Q: What surface of the target does the binder cover?

A: A mostly helical face of TorD, a molecular chaperone from Tropicimonas, where nonpolar and charged side chains mingle. Nothing here has been made or tested, so structures and binding effects alike are predictions.

Q: Here is the target: MTVSTEDRQQIDRWLAGLFLGEVDREAIDLYRGADGAALLDQLAALPSLAPLVAALRETVCTDQDPDSLRLDLAAAYGKLFLTGGPRAVPLFASAYLSERGLLMQEPARQSAVVLSQLDMSPPPGFREPLDHIGIELNILAELAGGRGDAGLTEASYLRDHLLTWVPTLAALCARLAPIPLYRELGPATLAWLRAVETQLAVAA

And the starting nanobody, numbered sequentially rather than by an antibody scheme: EVQLQASGGGLVQAGGSLRLSCAASRSISGFILMGWYRQAPGKQRELVASILLSGRTYYPDSVKGRFAISRDNAENTVYLQMNSLKPEDTAVYYCNTWVDGRTRFWGQGTQVTVSS

Modelled complex:
């Protein structure tokens, strides 16, 4: 499937947003509204994202009181991504790429260098390591738009900084996540990255 | 981060037309969703038009056929063309954008008043 530059940037940023924080009340209201439904219909047309869109609708587009739902989603997000331990899924590359379980400094330092090169900043108030998947997906979006150079391209970044660890993250989400949204988030992100990898390798 | 500047409001007779503009402080080509909302006195803010990155648009029945949203990525601007205006279209009109499905930015409002 061939996806335009603008759509790749949009999808990268959408996935980044789902990792970077909880689904809050404004996001619940968006997805329950008519324009959110149209956005989700557009995203579901991509086979790699269709399971995630279905899971998001199952999780968010319900009759549950939206303030109660927000609290449930915040608890699920926190337990899965923030609390550490054997049933958590770390959201940063160094947790997966360490020589003895954790090499936090090198991937985060690499992200800081790339962000500086691209004149980017993390979201306001961001306190996670800079090799967080949400940060890396935002970097990928900028590279899709042509912001890199010969040594830093969408294809090389995808291969060297995402596909090295996202397959493991995806498997953990599928196994450990307690709600449909977060169960599908990792696998759909991997499927999306694989689809982009295939598209960028056209000349085989 | 993103600043949105809405303009083009004013007083118009019923049946008339206005075109609202929403200029963004940076490129809109990567924004996931842009839209126009309105709020009449004593009422809740309501969506009147949305445009996706793909160019697909949405309108509620109350304005369908009369309002048209468009965007000009080169000018970082979203437009709302309002035709066949009615007194019930009187409201403060706001533009907004969704960058990533979580982060929403709002412009300041512009008053539209439709006299009978």
């Amino acid at each position: 499937m061939t996806v335009s530059t603008e759509d790749r940037q949009q999808i990268d940023r959408w996935l980044a947003g789902l990792f970077l924080g909880e689904v809050d009340r404004e996001a619940i209201d968006l997805y329950r509204g008519a324009d959110g439904a149209a956005l989700l219909d557009q995203l579901a047309a991509l086979p790699s994202l269709a399971p995630l869109v279905a899971a998001l609708r199952e999780t968010v587009c319900t009759d549950q009181d939206p303030d109660s739902l927000r609290l449930d989603l915040a608890a699920a997000y926190g337990k899965l991504f923030l609390t550490g331990g054997p049933r958590a899924v770390p959201l940063f590359a160094s947790a997966y790429l360490s020589e003895r379980g954790l090499l936090m400094q090198e991937p985060a330092r690499q992200s800081a260098v790339v962000l500086s090169q691209l004149d980017m900043s993390p979201p306001p108030g961001f306190r996670e390591p800079l090799d967080h998947i949400g940060i890396e997906l935002n970097i990928l979006a900028e590279l899709a738009g042509g912001r890199g150079d010969a040594g830093l391209t969408e294809a090389s970044y995808l291969r060297d900084h995402l596909l090295t660890w996202v397959p493991t993250l995806a498997a953990l989400c599928a196994r450990l996540a307690p709600i449909p949204l977060y169960r599908e988030l990792g696998p759909a992100t991997l499927a999306w990255l694989r689809a982009v990898e295939t598209q960028l390798a056209v000349a085989a | 981060e993103v600043q949105l500047q809405a303009s083009g409001g004013g007083l118009v007779q019923a049946g008339g037309s206005l075109r609202l503009s929403c200029a963004a402080s940076r490129s809109i080509s990567g924004f996931i969703l842009m839209g126009w909302y309105r709020q009449a006195p004593g009422k809740q803010r309501e969506l009147v038009a949305s445009i996706l990155l793909s160019g697909r648009t949405y309108y509620p029945d109350s304005v369908k056929g009369r309002f048209a949203i468009s965007r000009d990525n080169a000018e970082n601007t979203v437009y709302l063309q309002m035709n066949s205006l009615k007194p019930e279209d009187t409201a403060v009109y706001y533009c907004n954008t969704w960058v990533d499905g979580r982060t929403r930015f709002w412009g300041q409002g512009t008053q539209v008043t439709v006299s009978s």

Each step mutates the parent, meaning the best design so far. Would L52I outcompete the starting design?

A: Yes, by a large predicted margin, so it becomes the parent. In CDR2, leucine rests against target A38, while isoleucine also reaches L39 and Q42. Branching nearer the backbone probably fits this helix better, and the binder's L33, L53 and S54 gain contacts too.

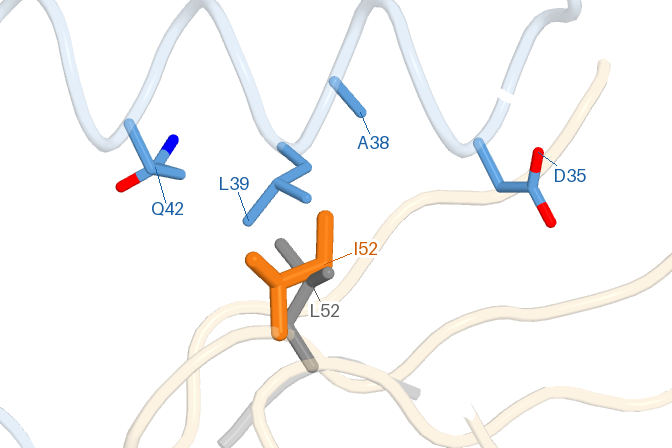
L52I beside target D35, A38, L39 and Q42, with the old side chain gray, the new one orange and target residues blue. Only one of the repeated predictions is pictured each time, with dashes for its possible hydrogen bonds; some don't hold up in repeat predictions, and the text doesn't count them.

Q: Rate L33I, S54G and R56K together as positive, negative or null for affinity.

A: Positive in the prediction, and all three carry forward. In CDR1, I33 adds target L30 to its contacts with D35 and L39. In CDR2, G54 keeps only a backbone hydrogen bond to target D7, and K56 lies against target Q42 without arginine's hydrogen bond. Wider nonpolar contact may outweigh the lost bonds, but no single mutation can take the credit.

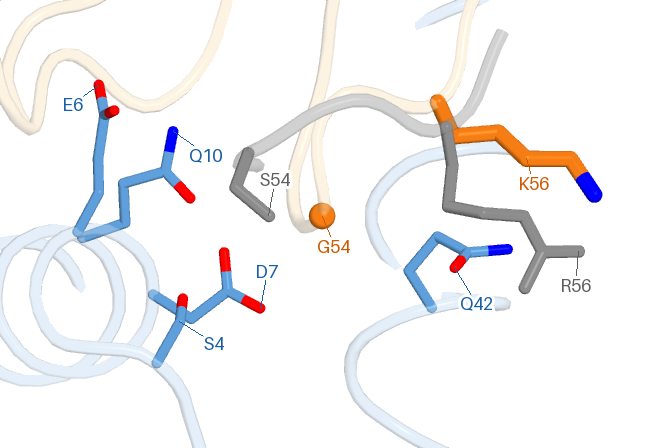
S54G and R56K with target S4, E6, D7, Q10 and Q42.

Q: Is G55S worth it?

A: Not for binding; no change is expected, so the parent stays. This CDR2 glycine has no steady contact, and serine only grazes target Q42.

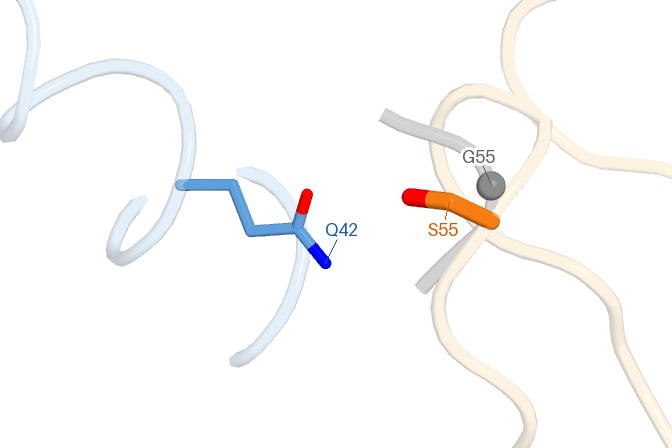
G55S with target Q42.

Q: Would a variant with G30W, I32S and L53N beat the parent?

A: No, it is predicted to lose badly, with no reliable placement on the target. In the parent's CDR1, G30's backbone bonds to target E6, and I32 covers target Q10, W14 and L39. CDR2's L53 nestles among target D7, Q10, I11, Q42 and L43. Losing two nonpolar anchors could be responsible, as could crowding by tryptophan.

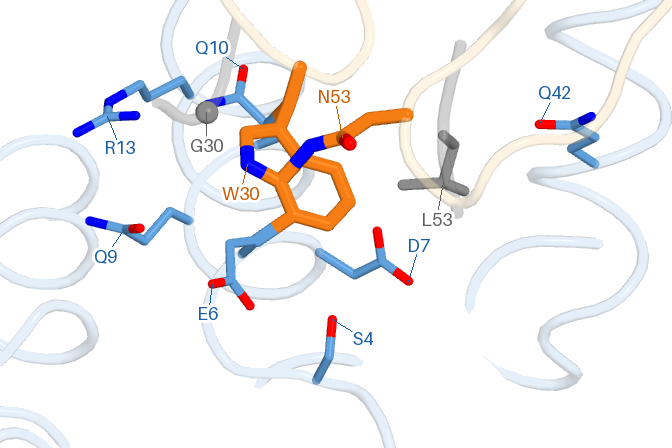
L53N and G30W with target S4, E6, D7, Q9, Q10, R13 and Q42.

Q: How does Y58I rate for affinity?

A: Positive, by prediction, and it joins the parent. This CDR2 position trades tyrosine's contact with target A34 for isoleucine's with A38, while binder S50 gains a hydrogen bond to target D35. A compact nonpolar group may let the loop settle better against these small alanines.

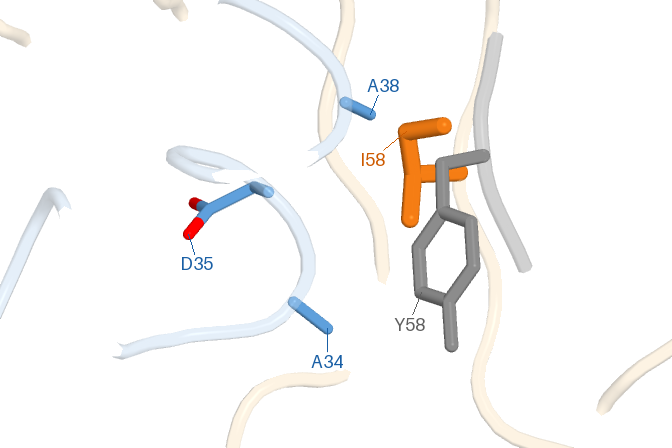
Y58I with target A34, D35 and A38.

Q: What about G54D, D100Y and G101R? Worth it?

A: Probably not; predicted binding falls sharply, and no convincing pose emerges. The parent's G54 bonds to target D7, which might repel an aspartate. In CDR3, D100 lies against target R13 and G17, and G101 skims target W14, A27 and Y31, so bulkier residues may not fit. The causes can't be separated.

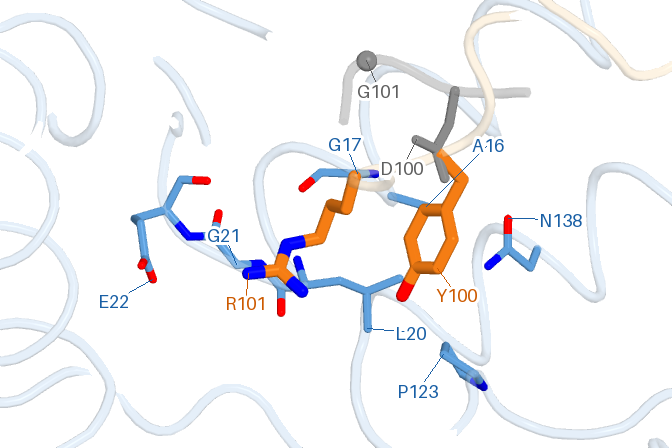
G101R and D100Y, laid onto the parent's pose, with target A16, G17, L20, G21, E22, P123 and N138.

Q: Would I32L, I33P and L53F together outcompete the parent?

A: No, the prediction is far worse. Binder L32 loses target W14, and P33 loses target L30. F53 reaches target L46 but gives up Q10 and the backbone bond to Q42. All three remain nonpolar, which suggests that shape matters too, and proline may distort CDR1.

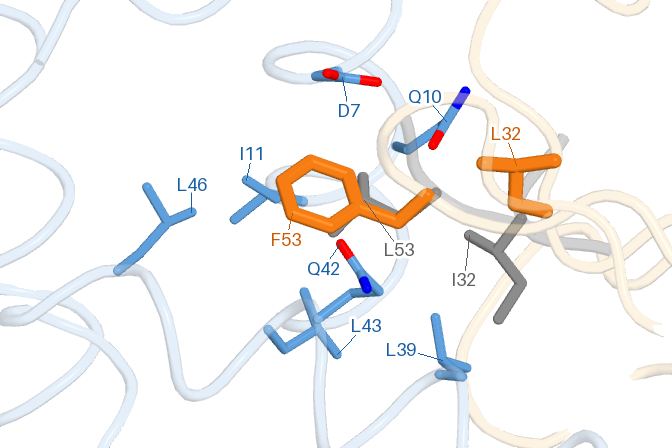
L53F and I32L with target D7, Q10, I11, L39, Q42, L43 and L46.

Q: Positive, negative or null for S29H?

A: Null is the prediction, so serine stays. Histidine preserves this CDR1 position's hydrogen bonds to target Q9 and R13. It adds contact with target E6, but the binder's framework N73 loses its bond to E6, perhaps cancelling the gain.

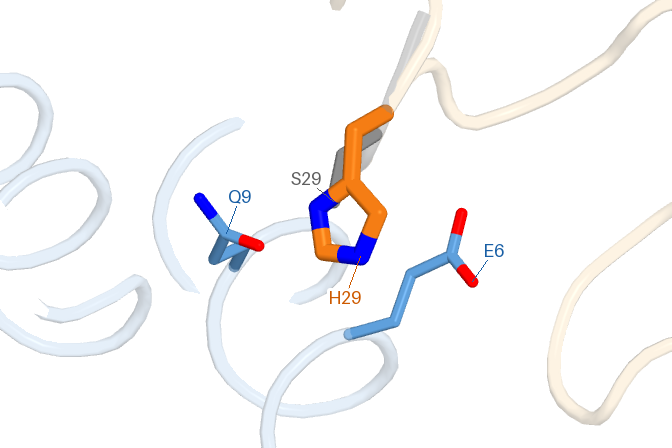
S29H with target E6 and Q9.

Q: Is V99D worth making?

A: Not for binding, which is expected to hold level. Valine and aspartate both merely brush target R13 from CDR3, and the new charge forms no salt bridge.

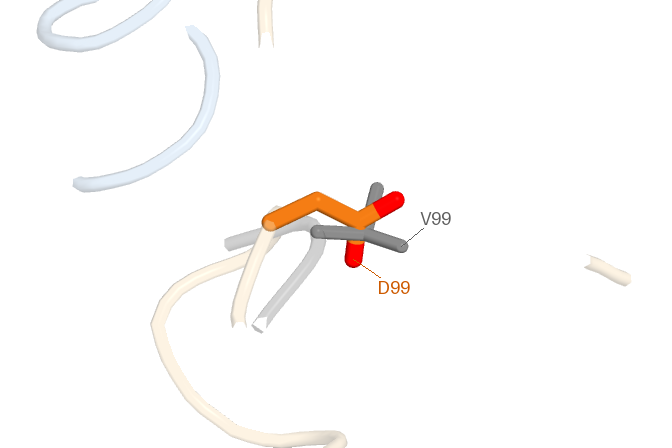
V99D, with no target residue close enough to draw.

Q: Would V99L outcompete the parent?

A: Plausibly not; they look evenly matched in the prediction. Leucine makes fuller contact with target R13 than valine does, but this position seems to contribute little.

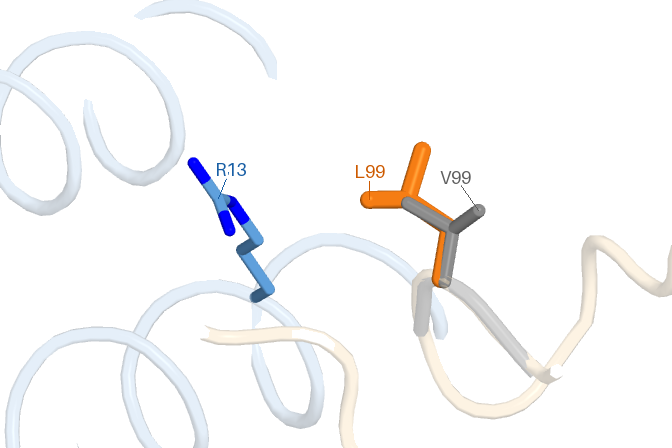
V99L with target R13.

Q: Rate S29R, F31Y and G54K together.

A: Most likely null for predicted affinity. Binder R29 swaps the hydrogen bond to target Q9 for contact with E6. Binder Y31 keeps phenylalanine's backbone bond to target Q10. K54 loses glycine's bond to target D7 and only skirts that area. None is kept.

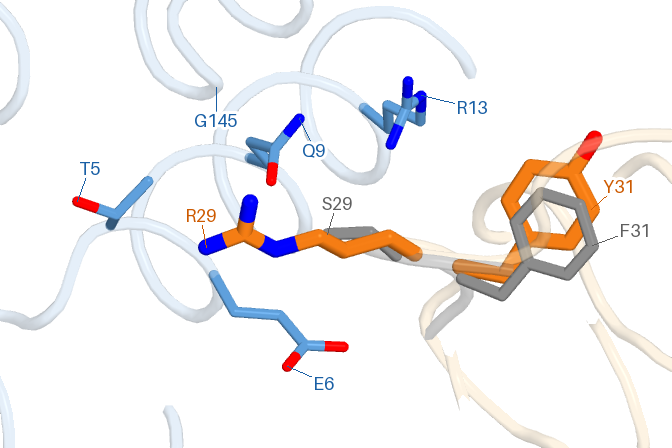
S29R and F31Y with target T5, E6, Q9, R13 and G145.

Q: Is G30K worth a try?

A: Not for binding; no change is expected. Glycine's backbone bonds to target E6 and R13 give way to a salt bridge with target E142 and contact with R13. The lysine also sits near the positive charges of target R13 and R147, so gains and costs may balance.

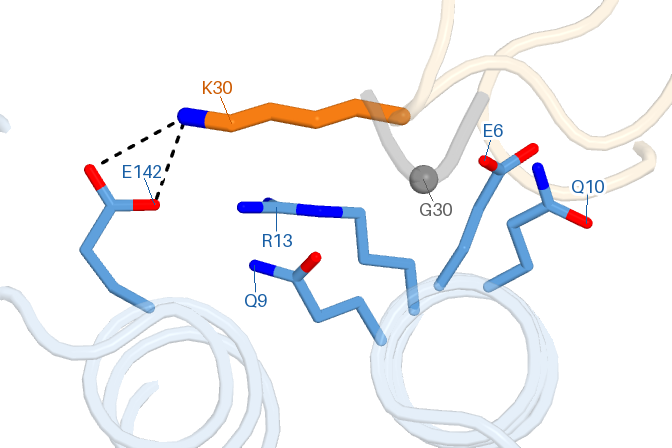
G30K with target E6, Q9, Q10, R13 and E142.

Q: Would L53N with W98V and R102T beat the parent?

A: No, it is predicted to lose. N53 hydrogen-bonds to target D7 but gives up leucine's packing. In CDR3, V98 keeps target L30 but loses E26, and T102 makes only glancing contacts where arginine lies along target G17, L20 and G21. The binder shifts and CDR1 loses hydrogen bonds, so blame is hard to assign.

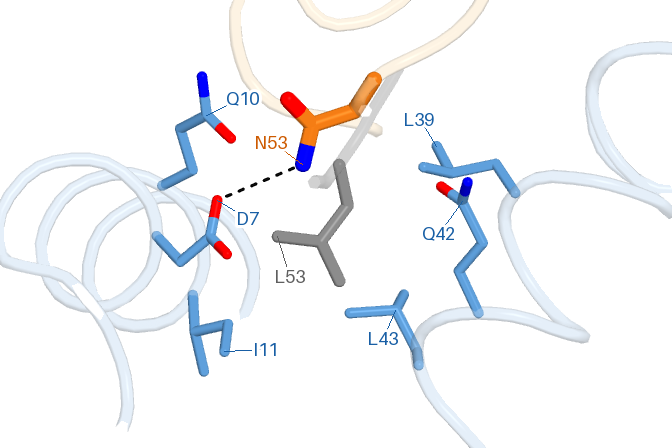
L53N with target D7, Q10, I11, L39, Q42 and L43.

Q: How does L53D alone rate?

A: Strongly negative for predicted affinity. Of leucine's packing partners, aspartate keeps only target Q10, and it brings a negative charge close to target D7. Neighboring binder G54 loses its bond to D7 as well. Repulsion and lost contact with target I11 and L43 probably both hurt.

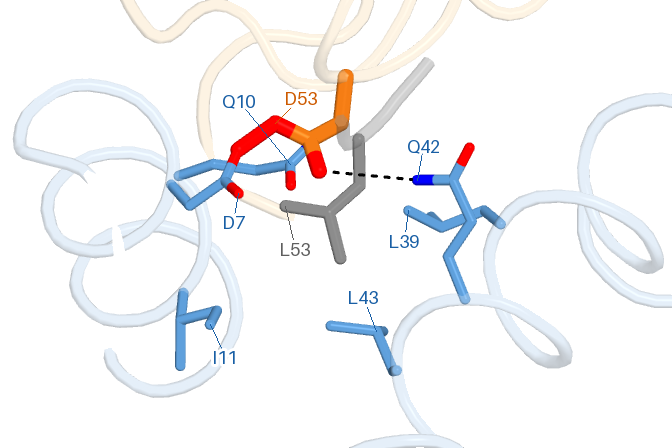
L53D with target D7, Q10, I11, L39, Q42 and L43.

Q: Is I58T worth it?

A: Probably not; binding is predicted to fall. Isoleucine sits against target A38, whereas threonine hardly reaches A34 or A38, and binder S50 loses its bond to target D35. Threonine is similarly branched but seems too small or too polar.

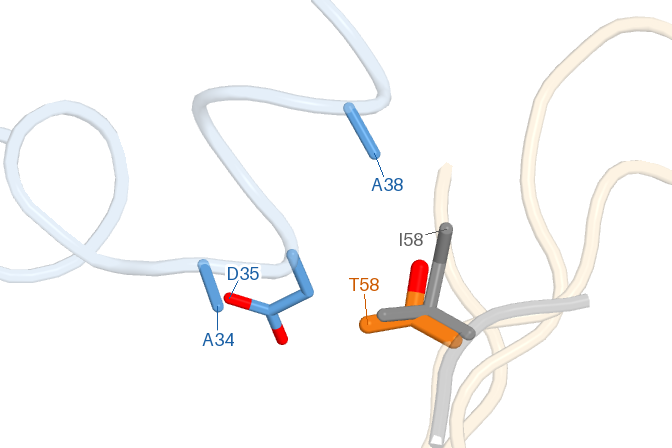
I58T with target A34, D35 and A38.

Q: Would D100N outcompete the parent?

A: Plausibly not; the prediction is about even. Asparagine keeps aspartate's contact with target R13 and loses the one with G17. The negative charge appears dispensable, even beside an arginine.

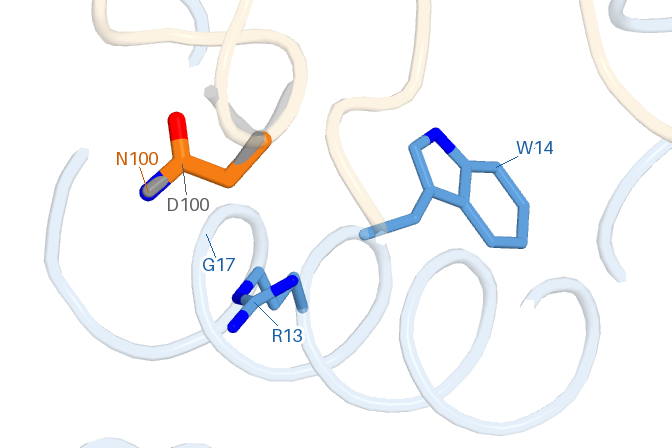
D100N with target R13, W14 and G17.

Q: Rate I28T, G54S and I58Y together.

A: Negative, with a large predicted drop. In CDR1, T28 loses isoleucine's faint touch on target E6. S54 adds hydrogen bonds to target D7 and Q10, and Y58 touches target A34 as well as A38, but binder L53 loses its contact with target D7 and its bond to Q42. Restoring tyrosine undoes an earlier gain and may explain part of the drop.

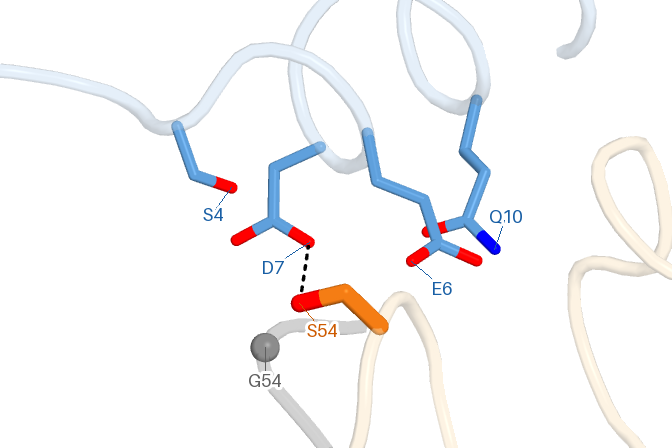
G54S, with the parent laid onto the new pose, beside target S4, E6, D7 and Q10.

Q: Which design comes out best?

A: The one carrying L33I, L52I, S54G, R56K and Y58I. It has a confidently modelled interface and is predicted to bind far better than the start: EVQLQASGGGLVQAGGSLRLSCAASRSISGFIIMGWYRQAPGKQRELVASIILGGKTIYPDSVKGRFAISRDNAENTVYLQMNSLKPEDTAVYYCNTWVDGRTRFWGQGTQVTVSS

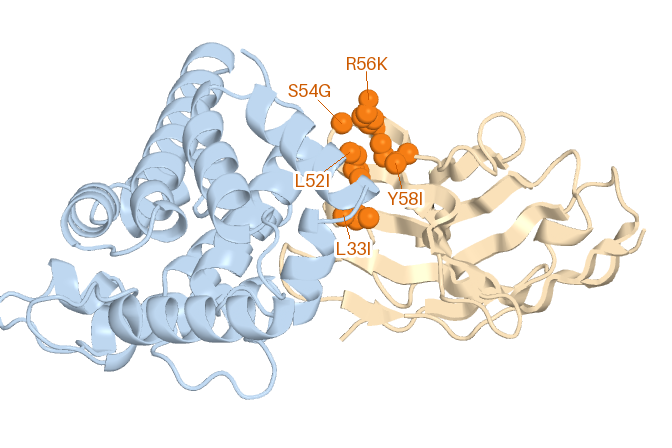
The final complex, with the target pale blue, the binder pale orange and side chains that differ from the start as orange spheres.

Q: What does this target want from a binder?

A: The predictions favor well-fitted aliphatic side chains. The clearest cases are binder I52 against target A38 and L39, I58 against A38, and L53 among target I11, Q42 and L43. Binder I32 and I33 extend that cover to target W14 and L30, while W98 and R102 hold CDR3 against the target, though the evidence for these four comes only from combined mutations.

Around this core, the binder's CDR1 backbone bonds to target E6, Q10 and R13, binder S50 bonds to target D35, and framework R71 and N73 engage target E6. Binder positions 29, 30, 55, 99 and 100 each accept at least one substitution without predicted benefit.

The predictions argue against an acid at binder position 53, near target D7, and against tyrosine or threonine at 58. They also caution against combinations that strip the nonpolar anchors or add bulk at 100 and 101. An extra hydrogen bond or salt bridge is no assurance of better predicted binding.